# Fitting a minibinder to Sigma-70 region 2

How does a small protein cover exposed aromatic and sulfur-containing side chains while satisfying the polar and charged groups between them? This is the problem posed by a largely helical site on Sigma-70 region 2 from Streptococcus. Burying nonpolar surface is generally favorable, but a polar group that loses its water needs a new partner.

Target sequence: MSANRDDYYKKEYERIVNRFIWNISIYGSMSDCYDACYQEAVDEIEKLYEKAYGSEDITSGLRNWALNTIKRYYLMNKKKVSEWVS

The starting binder has 90 residues in three helices: PTEEEKKILKEIEKKKAEMRALFKELKKRFKARSKELDDVFEENSKYDLTDEQEAEKQLEFLKKVDPKAEKMLKRYLELMKEIVELRKKL

Backbone model:
């Protein structure tokens, strides 16, 4: 049960992160669309964490990894956006 | 700004407003197809695609499964290019 649930959450967090990375590759040239993609990814990560009630030991690290990863990509692409579209 | 520059800026804002509306509709449609799109994103992540190449892969996928979304994404990308050209006149 815990191993299958761990694999489920790992895949779900990875999906959110990959979707965010893809979204910013398309929409990253418009700052408000870019910020909306970031907020959506944050919201999805937090909703997934809420579903993990009873598995917080396992999913806390995944949540932190996901939040840190999208933040890193967000900040990296924010520099790129300011150079291309103001 | 000159009167011509004011016209150009107004046209840019009109195009941005259309892009925002397309963005909202595209996100809504992508949410409805999230599992299928996740598979496409996972496959594309194996390659070092440019932003242009990623957009092309997405258009190919959407043409097959959601032609309306494909047209919306094409329009979004066209508007972006038009704004770039308009800004050159400022």
């Amino acid at each position: 049960m815990s191993a299958n649930r761990d694999d489920y959450y790992k895949k779900e967090y990875e999906r959110i992160v990959n979707r965010f990375i893809w979204n910013i590759s398309i929409y990253g040239s418009m700052s408000d669309c870019y910020d909306a993609c970031y907020q959506e990814a944050v919201d999805e990560i937090e909703k997934l964490y809420e579903k993990a009630y009873g598995s917080e030991d396992i999913t806390s690290g995944l949540r932190n990894w996901a939040l840190n990863t999208i933040k890193r990509y967000y900040l990296m692409n924010k520099k790129k956006v300011s150079e291309w579209v103001s | 700004p000159t009167e011509e520059e004011k016209k150009i800026l107004k046209e840019i804002e009109k195009k941005k407003a259309e892009m925002r509306a397309l963005f909202k509709e595209l996100k809504k449609r992508f949410k409805a197809r999230s599992k299928e799109l996740d598979d496409v994103f996972e496959e594309n992540s194996k390659y070092d695609l440019t932003d242009e190449q990623e957009a092309e892969k997405q258009l190919e996928f959407l043409k097959k499964v959601d032609p309306k979304a494909e047209k919306m994404l094409k329009r979004y990308l066209e508007l972006m290019k038009e704004i770039v050209e308009l800004r050159k006149k400022l």

Every structure here is predicted, and every outcome is inferred from those predictions rather than measured. Each variant makes one mutation in the reference, the best binder design so far, and is compared with it.

## 1. Arginine 87 to valine

Changing arginine 87 to valine is expected to reduce affinity. On helix 3, Arg87 only grazes the target's Val85 and Ser86, yet with valine the binder has no reliable predicted placement. Such marginal contacts do not explain the loss.

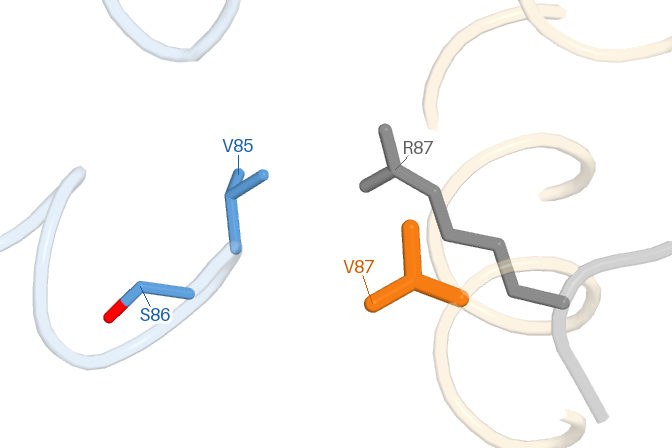
Arginine 87 (gray) to valine (orange), with target Val85 and Ser86 in blue. These views use one predicted model apiece and draw its polar contacts as dashes; the text follows the consensus of the predictions, so the two can differ.

## 2. Phenylalanine 23 to tyrosine

Phenylalanine 23 to tyrosine is expected to reduce affinity. Phe23, on helix 1, nestles against the target's Tyr27, Cys33, Ala36 and Cys37, whereas the variant cannot be positioned with confidence. This largely nonpolar patch may have neither room nor a partner for the added hydroxyl.

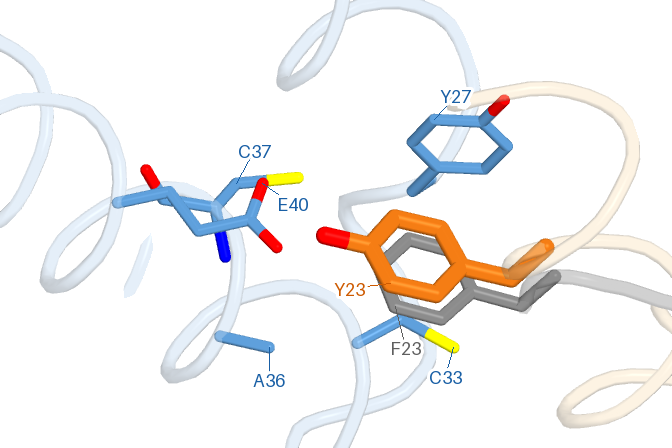
Phenylalanine 23 to tyrosine, with target Tyr27, Cys33, Ala36, Cys37 and Glu40.

## 3. Phenylalanine 23 to glutamate

Mutating phenylalanine 23 to glutamate is also expected to reduce affinity. A carboxylate replaces the ring that fills the patch beside target Tyr27, and no dependable binding mode emerges. Together with the tyrosine result, this suggests that the patch disfavors polar groups.

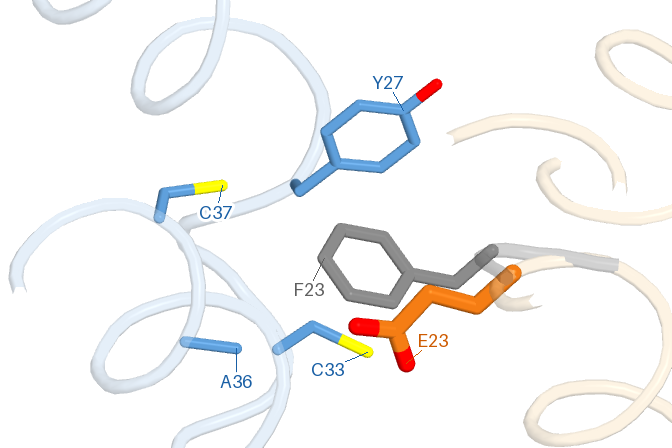
Phenylalanine 23 to glutamate, overlaid on the reference pose, with target Tyr27, Cys33, Ala36 and Cys37.

## 4. Aspartate 38 to glutamate

Reduced affinity is expected from aspartate 38 to glutamate. Asp38, on helix 1, forms a salt bridge with target Arg19, while the variant's placement is uncertain. Glutamate keeps the charge but adds a methylene, so reach may matter here. The starting design remains the reference.

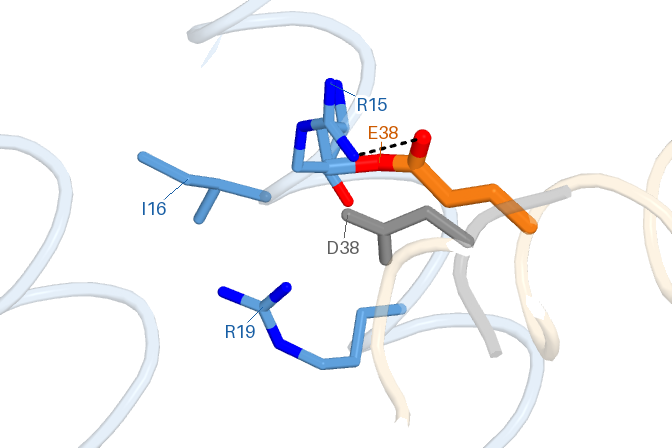
Aspartate 38 to glutamate, with target Arg15, Ile16 and Arg19.

## 5. Phenylalanine 30 to glutamate

Phenylalanine 30 to glutamate is expected to enhance affinity greatly, and this variant becomes the reference. Phe30, on helix 1, lies against the target's Trp22 and Tyr27; Glu30 instead hydrogen-bonds to target Asn23. Elsewhere, binder Lys31 gains a salt bridge with target Glu40, while binder Gln58 and Met80 lose their packing against target Ile26 and Trp84, respectively.

Aromatic neighbors do not necessarily call for an aromatic partner. The amide of Asn23 can donate a hydrogen bond, and satisfying it, together with the new salt bridge, plausibly outweighs the lost packing.

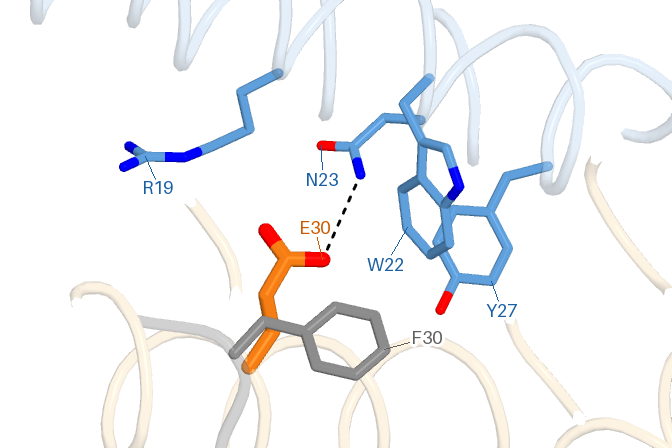
Phenylalanine 30 to glutamate, with target Arg19, Trp22, Asn23 and Tyr27.

## 6. Arginine 20 to lysine

Arginine 20 to lysine is expected to leave affinity about the same, so the reference keeps arginine. From helix 1, either side chain touches target Asp32 and forms a salt bridge with it. Lysine gives up contact with target Met30, while binder Asn44 picks up contact with target Trp22. The preserved charge pair may be what counts.

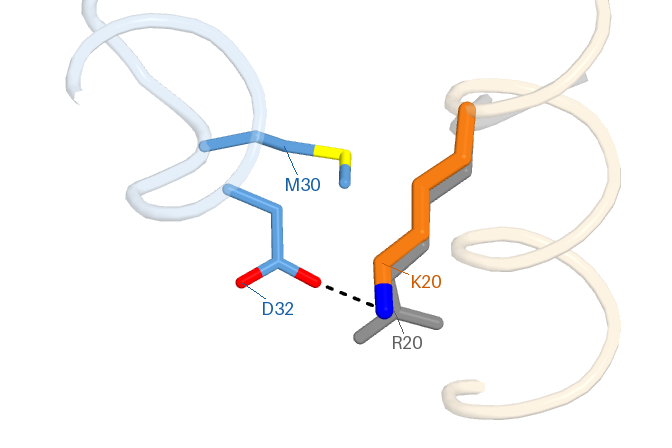
Arginine 20 to lysine, with target Met30 and Asp32.

## 7. Tyrosine 76 to alanine

Tyrosine 76 to alanine is expected to reduce affinity sharply. Tyr76 extends from helix 3 to meet target Tyr27, and without its ring the model finds no convincing complex. A methyl group probably leaves too much of that space empty.

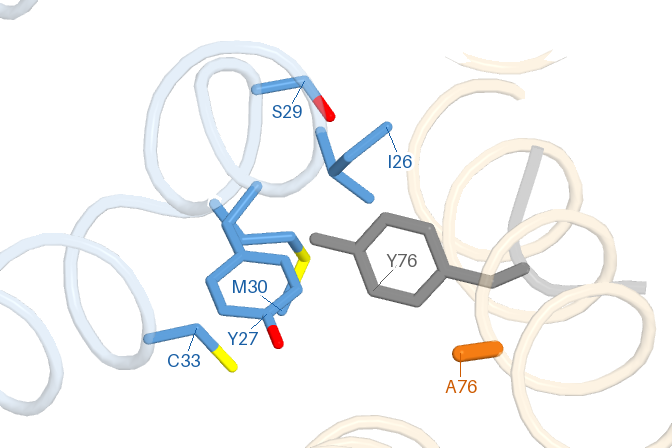
Tyrosine 76 to alanine, with target Ile26, Tyr27, Ser29, Met30 and Cys33.

## 8. Lysine 16 to leucine

A large reduction in affinity is expected from lysine 16 to leucine. Lys16, on helix 1, rests against Met30 in a target loop. Leucine might seem a natural partner for methionine, but the variant has no trustworthy pose. Lysine's length or charge may matter in a way this contact does not reveal.

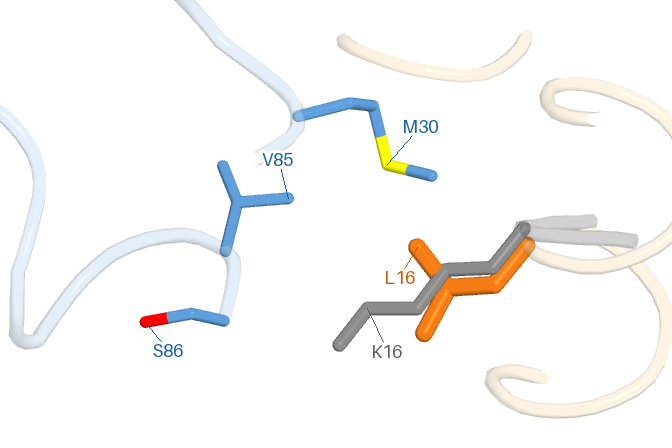
Lysine 16 to leucine, overlaid on the reference pose, with target Met30, Val85 and Ser86.

## 9. Lysine 27 to glutamate

Changing lysine 27 to glutamate is expected to reduce affinity greatly. In the reference, this helix 1 lysine hydrogen-bonds to target Asn23 and pairs with target Glu40; the variant cannot be placed reliably. Reversing the charge removes a hydrogen-bond donor and likely turns attraction to Glu40 into repulsion.

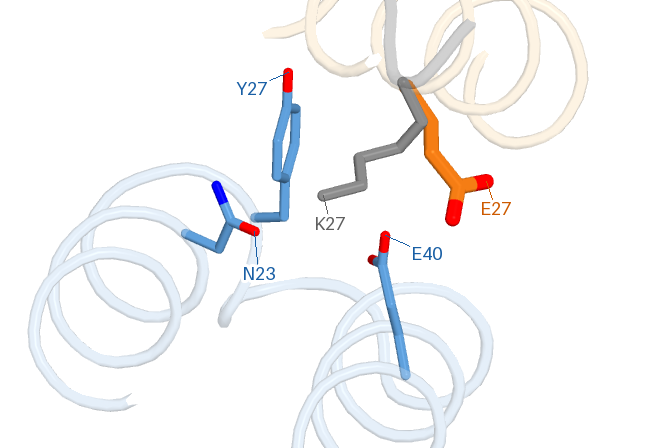
Lysine 27 to glutamate, overlaid on the reference pose, with target Asn23, Tyr27 and Glu40.

## 10. Lysine 16 to isoleucine

Lysine 16 to isoleucine is expected to reduce affinity by a wide margin. The binder adopts a different pose, in which residue 16 meets target Trp22 instead of Met30. Added hydrophobic surface may encourage a competing arrangement, so a new contact need not signal progress.

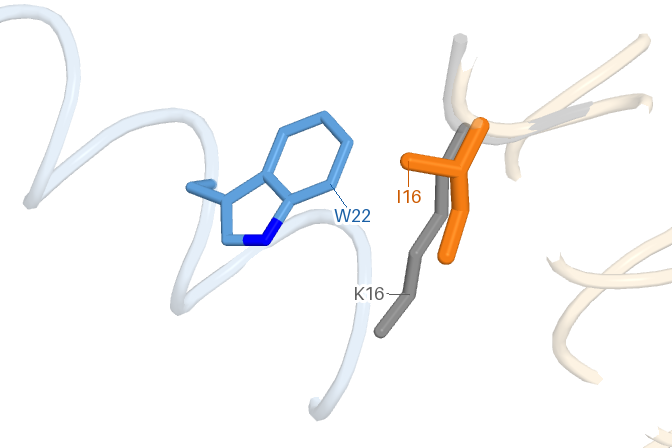
Lysine 16 to isoleucine, with the reference binder overlaid on the variant's pose beside target Trp22.

## 11. Valine 84 to lysine

Valine 84 to lysine is expected to enhance affinity, and Lys84 joins Glu30 in the reference. Neither side chain holds a consistent target contact from this helix 3 position, although binder Lys35 gains a salt bridge with target Glu12. The benefit may be indirect, since local contacts do not account for it.

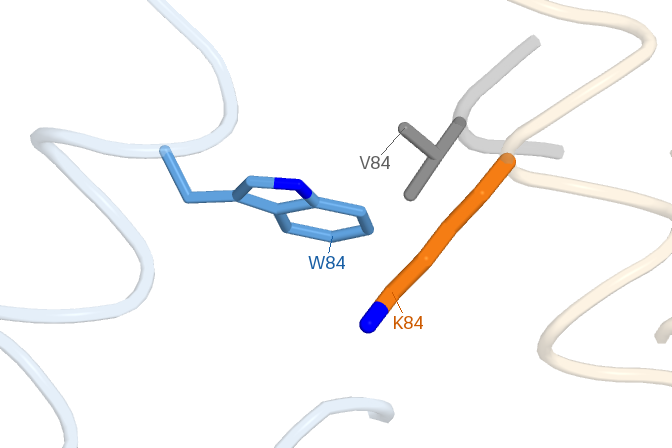
Valine 84 to lysine, with target Trp84.

## 12. Lysine 16 to phenylalanine

Mutating lysine 16 to phenylalanine is expected to reduce affinity severely. Where lysine lies against target Met30, phenylalanine yields no well-defined complex. Leucine, isoleucine and phenylalanine differ in shape but fare alike, which suggests a need for lysine's flexible chain or charged tip.

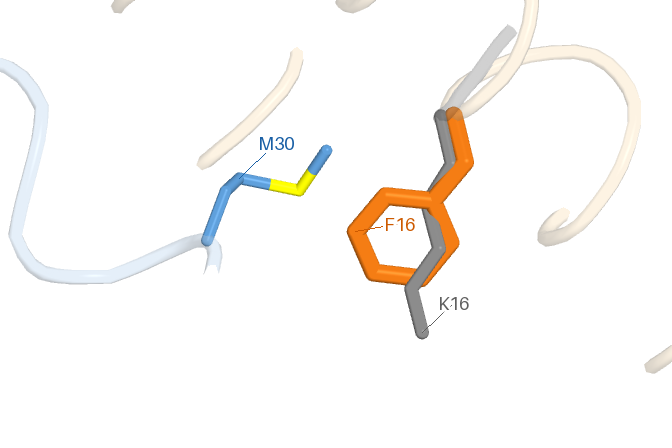
Lysine 16 to phenylalanine, overlaid on the reference pose, with target Met30.

## 13. Leucine 26 to isoleucine

Leucine 26 to isoleucine is expected to reduce affinity and is not kept. Leu26, on helix 1, sits against target Tyr27, which isoleucine hardly reaches. Binder Lys27 and Glu30 also lose their hydrogen bonds to target Asn23, and binder Lys31 its salt bridge to target Glu40. Branching closer to the backbone seems to disturb both the packing and the neighboring polar network.

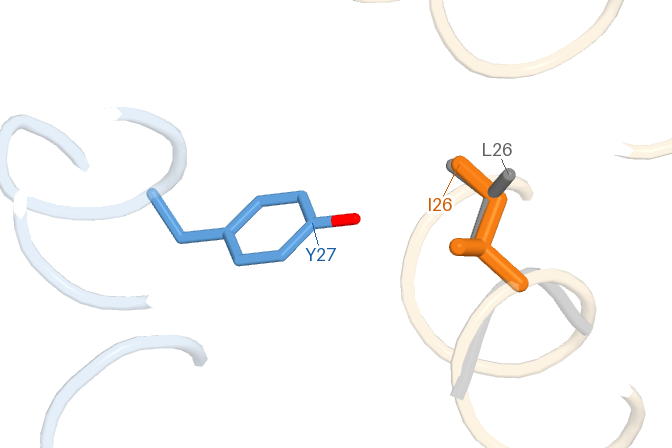
Leucine 26 to isoleucine, with target Tyr27.

## 14. Glutamate 54 to isoleucine

Enhanced affinity is expected from glutamate 54 to isoleucine, which is carried forward. On helix 2, Glu54 contacts the target's Trp22 and Ser25; Ile54 keeps these neighbors and adds Ile26. A nonpolar side chain probably suits this surface better than a carboxylate that must shed water.

Binder Asp51 gains a hydrogen bond to target Ser25. Binder Glu30 trades its packing and salt bridge with target Arg19 for packing and a hydrogen bond with target Tyr27, and binder Lys31 stops packing against target Glu40.

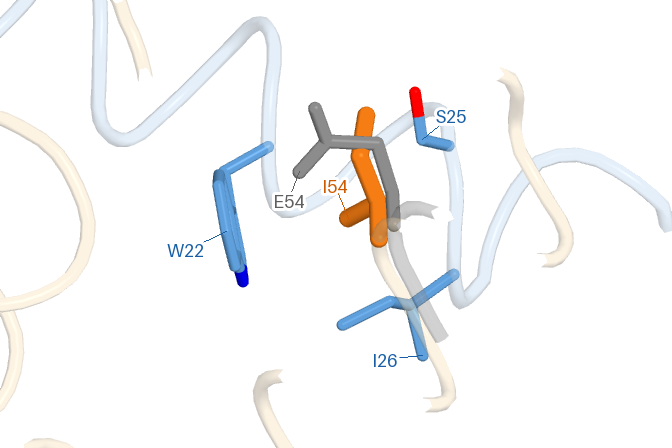
Glutamate 54 to isoleucine, with target Trp22, Ser25 and Ile26.

## 15. Tyrosine 76 to isoleucine

Tyrosine 76 to isoleucine is expected to reduce affinity, so tyrosine stays. Isoleucine still touches target Tyr27 but cannot reproduce the hydrogen bond to its backbone. Packing shifts too: binder Leu73 and Met80 gain contact with Tyr27 as binder Leu26 loses it, binder Met19 meets target Cys33, and binder Lys16 and Arg20 leave target Met30. As with alanine, the likely lesson is that tyrosine's ring and hydroxyl help seat the binder.

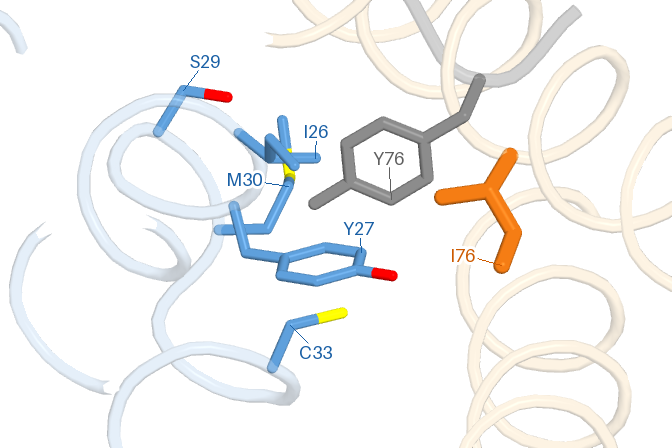
Tyrosine 76 to isoleucine, with target Ile26, Tyr27, Ser29, Met30 and Cys33.

## 16. Phenylalanine 41 to isoleucine

Phenylalanine 41 to isoleucine is expected to enhance affinity and enters the reference. On helix 1, Ile41 retains phenylalanine's contacts with the target's Arg19 and Trp22 and adds Asn18. Binder Ser34 gains hydrogen bonding to Arg19, and binder Glu30 leaves target Tyr27 to restore its salt bridge with that arginine. The smaller side chain may let Arg19 settle among these polar partners.

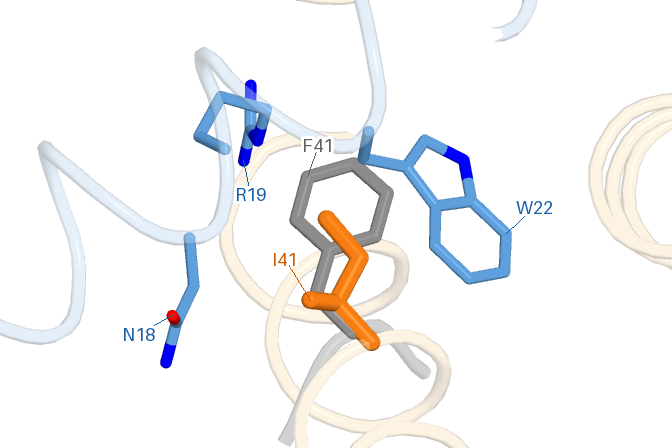
Phenylalanine 41 to isoleucine, with target Asn18, Arg19 and Trp22.

## What the target wants

The best design is variant 16, which combines phenylalanine 30 to glutamate, phenylalanine 41 to isoleucine, glutamate 54 to isoleucine and valine 84 to lysine. Its interface is predicted with confidence, and together these mutations are expected to enhance affinity greatly over the start.

Final sequence: PTEEEKKILKEIEKKKAEMRALFKELKKREKARSKELDDVIEENSKYDLTDEQIAEKQLEFLKKVDPKAEKMLKRYLELMKEIKELRKKL

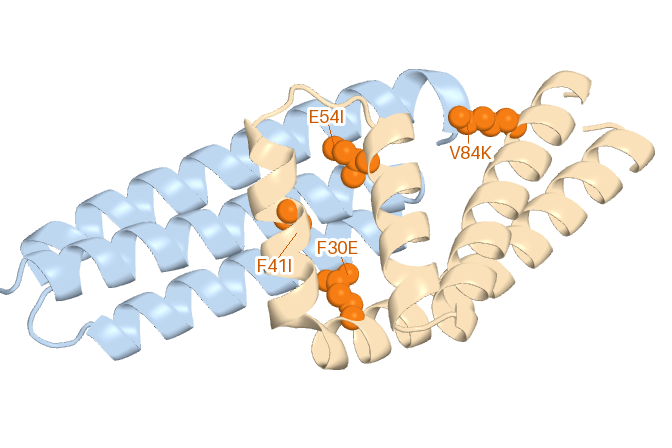
The final complex, with the target pale blue, the binder pale orange and side chains that differ from the start as orange spheres.

The predictions favor closely fitted packing around the target's aromatic residues. Binder Phe23, Leu26 and Tyr76 surround target Tyr27, with Tyr76 also hydrogen-bonding to its backbone. Beside target Trp22, they favor branched aliphatic side chains, Ile41 and Ile54.

Around this packing, they favor complementary polar groups. Binder Glu30, Ser34 and Asp38 engage target Arg19, while binder Lys27 pairs with target Glu40 and shares target Asn23 with Glu30. Either arginine or lysine at binder position 20 serves target Asp32. Lysine is preferred at binder position 16, beside target Met30, and at 84, where it touches target Trp84 in the final model.

The predictions disfavor hydrophobic replacements at binder position 16, polar groups at 23, charge reversal at 27, and smaller side chains at 76 or 87. Even conservative mutations at 26 and 38 are expected to reduce affinity, suggesting that this site selects for side-chain shape and reach as well as chemical class.